Interviewer: The target is Maf-like protein from Bacteria candidate phyla, with the sequence: MKIVVCGSMTNFLKMLKLKKELGTLGHKVILPNPDTDDQLKEIAANKYVDTHQIKIKYDYIRKHYNHIVEADCVLIANYDKNRTKNYVGGNSFLEMGFAYSMNKPIFLLNPIPEIDFYYHEMVAMQPIILNGDLKLLESLSKPYTKPLTTTTKSIFTQP

The starting minibinder is: SFTIDPEEIGKMDKRGRRKMMKIVMSMIRELESILKNNPGLSEKDTKEIRKQLKYLYFLLKVLIFA

Designer: All structures and binding effects discussed here are computed predictions, and none is a measurement.

Interviewer: The first trial is K11V, in the binder's first helix. What happens?

Designer: It is predicted to be harmless, but brings no gain, so the starting design remains the reference. Lysine and valine both only graze target N82, which probably leaves little to win or lose.

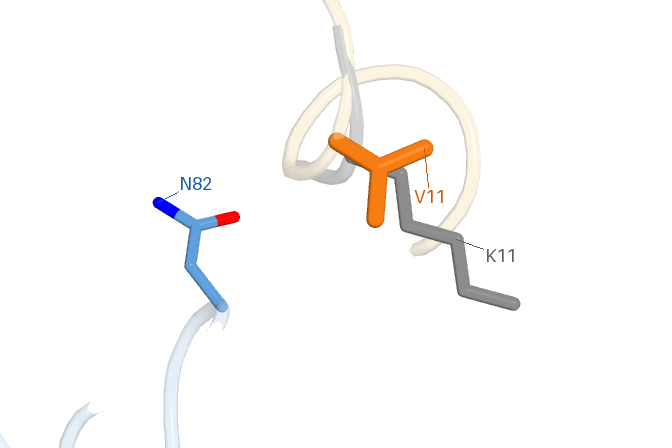
K11V near target N82, with the old side chain gray, the new one orange and target residues blue. In every panel, a dashed line is a polar contact in that particular model; some don't hold up in repeat predictions, and the text doesn't count them.

Interviewer: What about F58Q, in helix 3?

Designer: That ranks worse. Both side chains rest against target F12, but a polar amide is presumably a poorer partner for that ring than another aromatic ring.

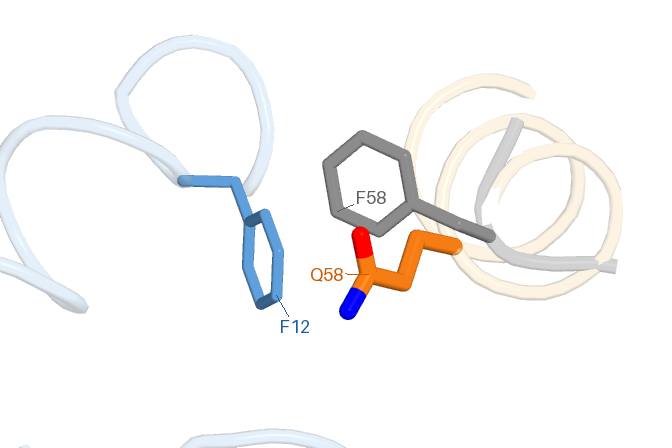
F58Q beside target F12.

Interviewer: And Y57P, next door?

Designer: The predicted effect is negative. Tyrosine lies against target D37, L40 and K41, while the proline variant cannot be placed reliably. Proline lacks a backbone amide hydrogen and may disturb helix 3, besides removing the ring.

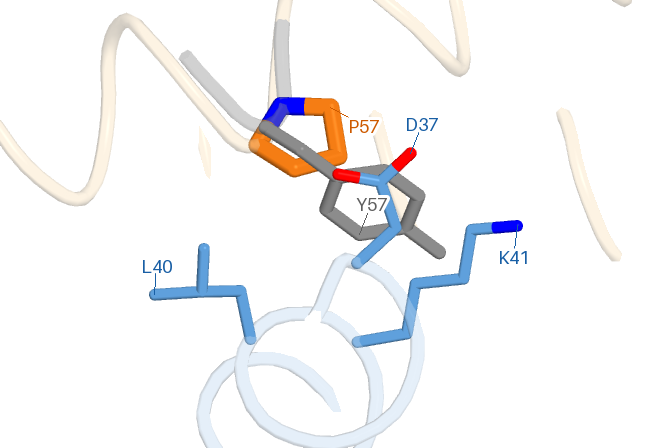
Y57P with target D37, L40 and K41.

Interviewer: How does Y57R compare with the reference?

Designer: The modelled interaction gets weaker. Arginine still touches target D37 and L40 and forms a salt bridge to D37, but loses K41. The charge pair apparently cannot replace the ring's broader packing.

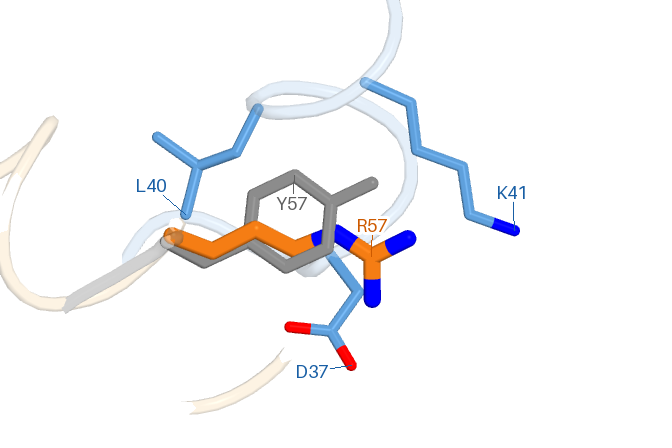
Y57R with target D37, L40 and K41.

Interviewer: What does I9W do in helix 1?

Designer: It is predicted to be harmful. Isoleucine just brushes target T10, and tryptophan finds no lasting partner. Its bulk may disturb the binder's own packing, but the contacts don't settle that.

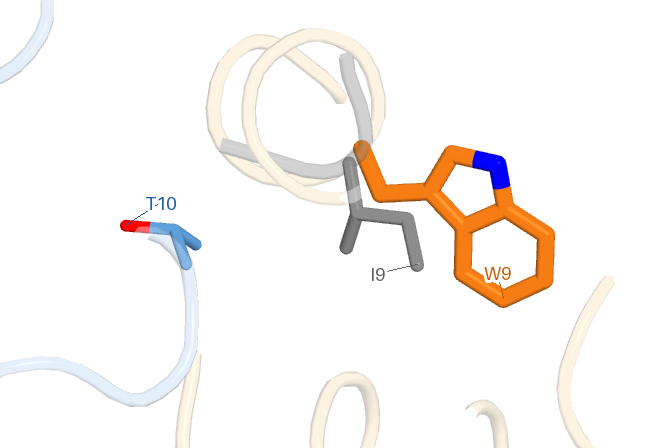
I9W near target T10.

Interviewer: In helix 2, how does E32F fare?

Designer: It is predicted to destabilize the complex. Phenylalanine keeps glutamate's packing against target K41 but gives up the salt bridge, the likely cost. Binder M21 also loses target V49, and binder K61 its packing on target D35. Those same losses accompany F58Q, Y57R and I9W, so they say little about this position.

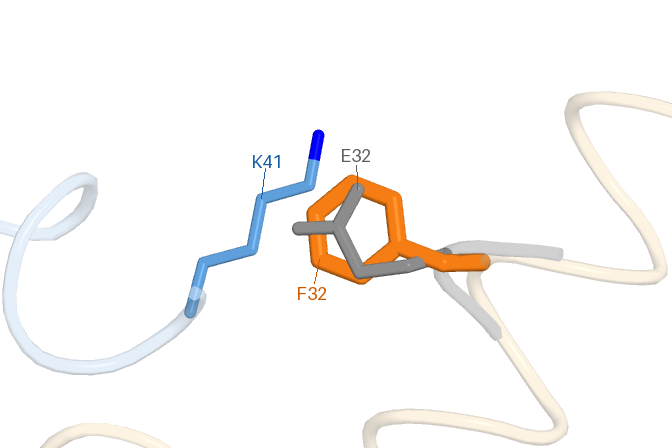
E32F beside target K41.

Interviewer: What follows from V62G, in helix 3?

Designer: The design ranks far worse. Valine sits against target M9 and T10, whereas the glycine variant's placement is uncertain. Removing the side chain probably sacrifices that packing and loosens the helix.

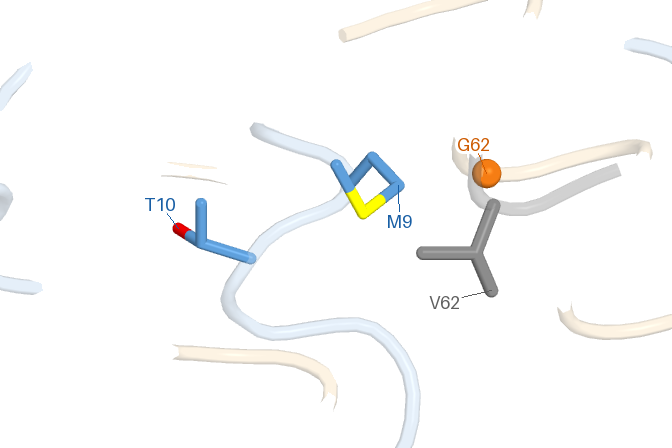
V62G with target M9 and T10.

Interviewer: And K61M, one residue earlier?

Designer: The predicted effect is neutral, and the edit is not kept. Lysine touches target D35 and L40 and hydrogen-bonds to the D35 backbone. Methionine instead meets target M9 and P34, so new nonpolar contacts may offset what is lost.

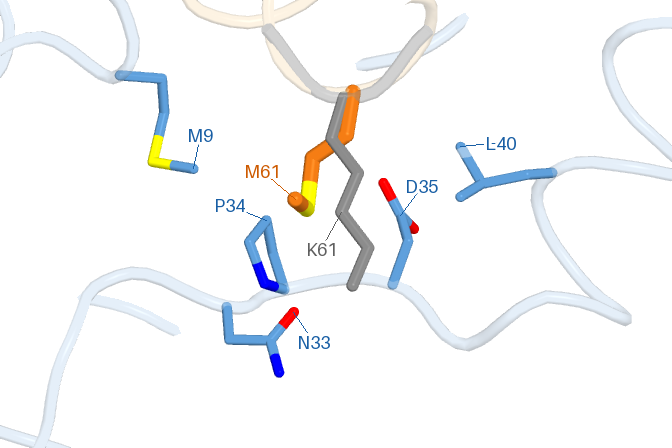
K61M among target M9, N33, P34, D35 and L40.

Interviewer: What about K54Y, in the same helix?

Designer: It ranks worse. Lysine makes a salt bridge with target D37, while tyrosine holds no consistent target contact. Losing the charge pair is the simplest explanation.

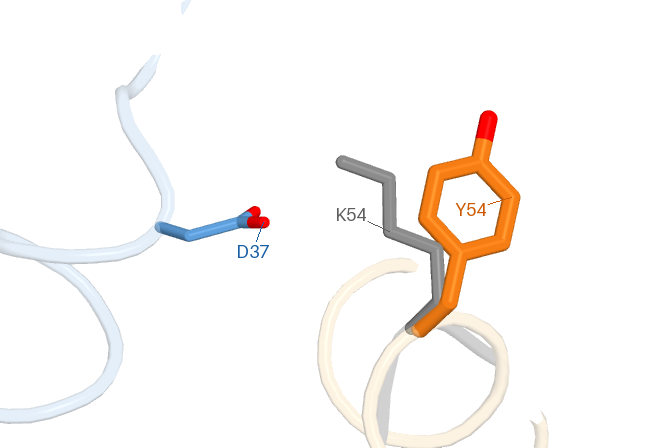
K54Y near target D37.

Interviewer: How does M21V turn out, in helix 2?

Designer: This edit is predicted to be harmful. Methionine reaches target V49 and T51. Valine may be too short to do so, though without a dependable structure for the variant that stays tentative.

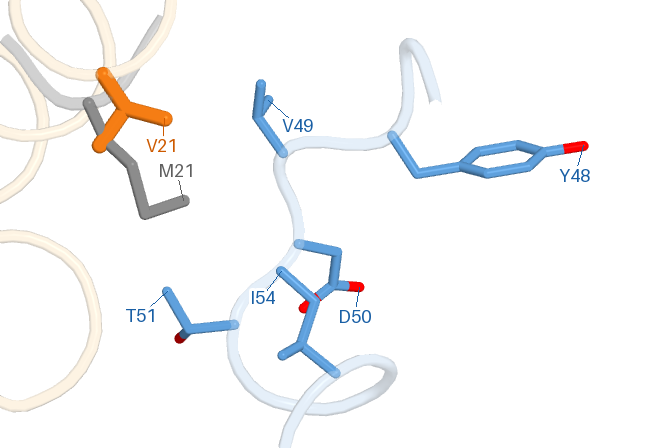
M21V with target Y48, V49, D50, T51 and I54.

Interviewer: And L63I, in helix 3?

Designer: It ranks better and becomes the reference. Either side chain only skims target T51. Elsewhere, binder M21 gains target D50, and binder R29 is no longer close to the like-charged target K47. However, binder E7 loses its salt bridge to target K14, and binder K22 loses target V49. The altered branching may shift how the helices sit, but these mixed changes offer no clear explanation.

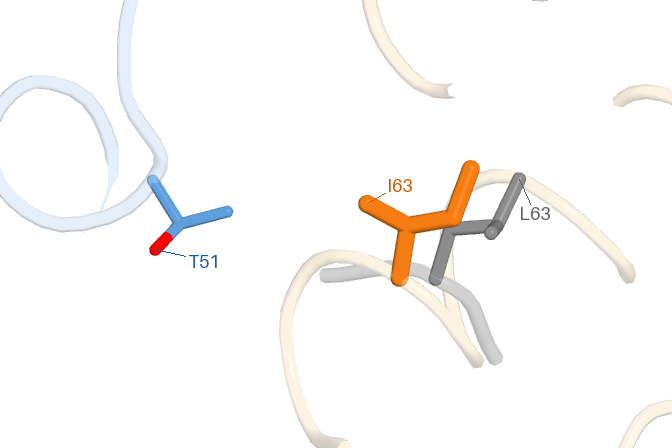
L63I near target T51.

Interviewer: With L63I in place, what does M25I do in helix 2?

Designer: The modelled interaction gets stronger, so this edit is carried forward too. In the reference, methionine touches target A44, and isoleucine adds K47. A compact, branched side chain may fit this patch more snugly. Binder E7 also regains target K14 and makes a backbone hydrogen bond to target T10, and binder K22 recovers target V49, although some packing is lost elsewhere.

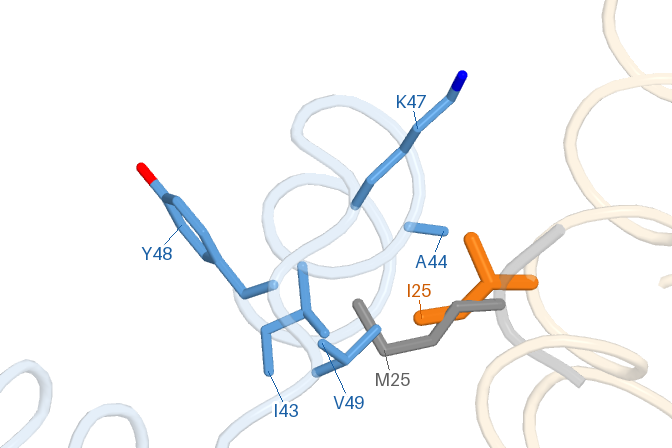
M25I with target I43, A44, K47, Y48 and V49.

Interviewer: What happens with Y57E, in helix 3?

Designer: The predicted effect is strongly negative. Tyrosine here covers target L40 and K41. Glutamate keeps K41 and forms a salt bridge with it, but loses L40. Taken with arginine and proline, this suggests that the position needs a broad side chain spanning both residues more than it needs a charge.

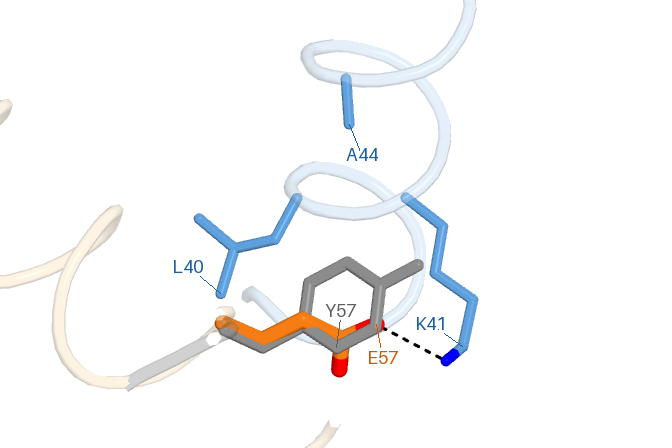
Y57E with target L40, K41 and A44.

Interviewer: And F65E, near that helix's end?

Designer: It is predicted to destabilize the complex greatly. Phenylalanine nestles among target M9, N33, K55 and Y60. Glutamate retains M9 and Y60 and hydrogen-bonds to target H64, while binder M21, K22 and I25 each lose a packing partner. New polar contacts here and elsewhere probably cannot repay putting a charge where the ring was.

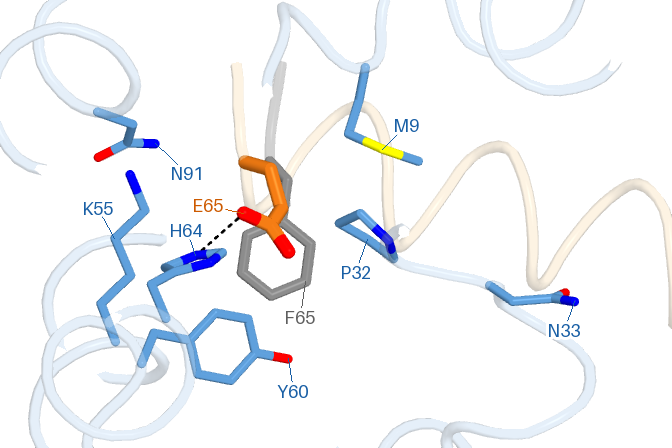
F65E among target M9, P32, N33, K55, Y60, H64 and N91.

Interviewer: How does R18Q fare, in helix 2?

Designer: It is predicted to be helpful and joins the reference. Arginine has a salt bridge to target D50 in the starting design, but by now only grazes V49 and D50. Glutamine hydrogen-bonds to the target V49 backbone, so the shorter amide plausibly turns a loose contact into a defined one. Binder F65 also gains a backbone hydrogen bond with target M9, while binder E7 loses its own with target T10.

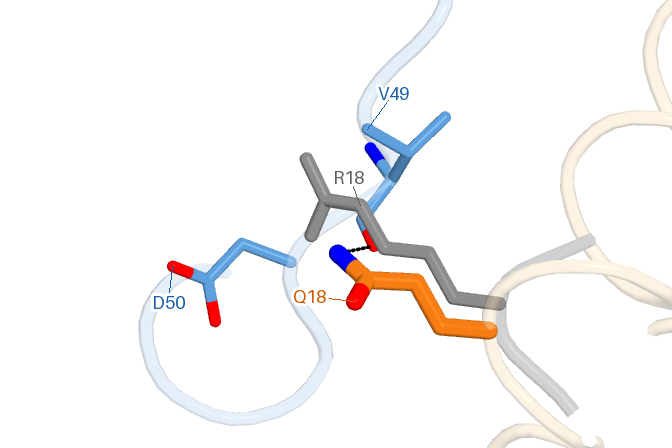
R18Q beside target V49 and D50.

Interviewer: What about R29Q, further along that helix?

Designer: It ranks about the same, so the reference stands. Both residues hydrogen-bond to the backbone of target A44 and A45. Glutamine removes the positive charge near target K47 but loses packing on A44, and these effects may cancel.

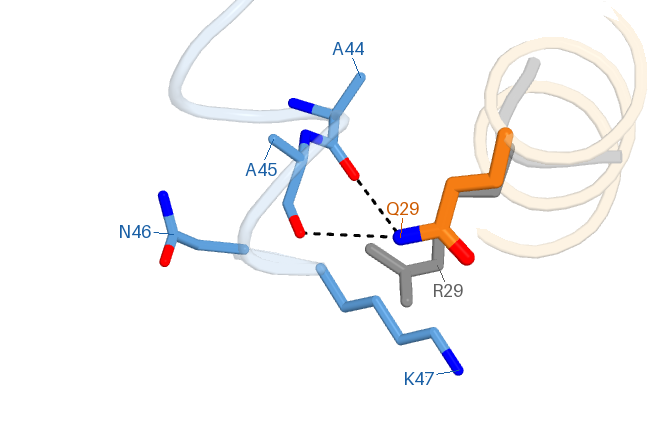
R29Q with target A44, A45, N46 and K47.

Interviewer: Which design is best overall?

Designer: The one carrying L63I, M25I and R18Q. It ranks far better than the start, and its interface is predicted with confidence. Its sequence is: SFTIDPEEIGKMDKRGRQKMMKIVISMIRELESILKNNPGLSEKDTKEIRKQLKYLYFLLKVIIFA

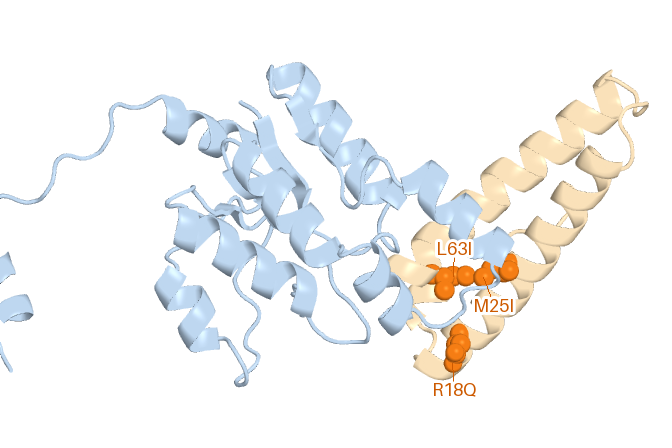
The final complex, with the target pale blue, the binder pale orange and the side chains changed by R18Q, M25I and L63I as orange spheres.

Interviewer: What does this target want from a binder?

Designer: The predictions favor an aromatic and nonpolar face on helix 3. That means binder Y57 across target L40 and K41, binder F58 on target F12, binder V62 on target M9 and T10, and binder F65 against target M9 and Y60. Isoleucine is preferred to leucine at binder position 63, for unclear reasons.

On helix 2, they favor a long nonpolar side chain at position 21 for target V49, a branched one at 25 for target A44 and K47, and an amide at 18 for the target V49 backbone. Binder positions 11, 29 and 61 tolerate the replacements tried. Charged E32 and K54 are preferred to the aromatics tried there, although their starting salt bridges are absent from the final model.

The predictions disfavor tryptophan at binder position 9, proline or glycine in the contact face of helix 3, and trading an interface ring for a polar or charged side chain, even one that gains a salt bridge or hydrogen bond.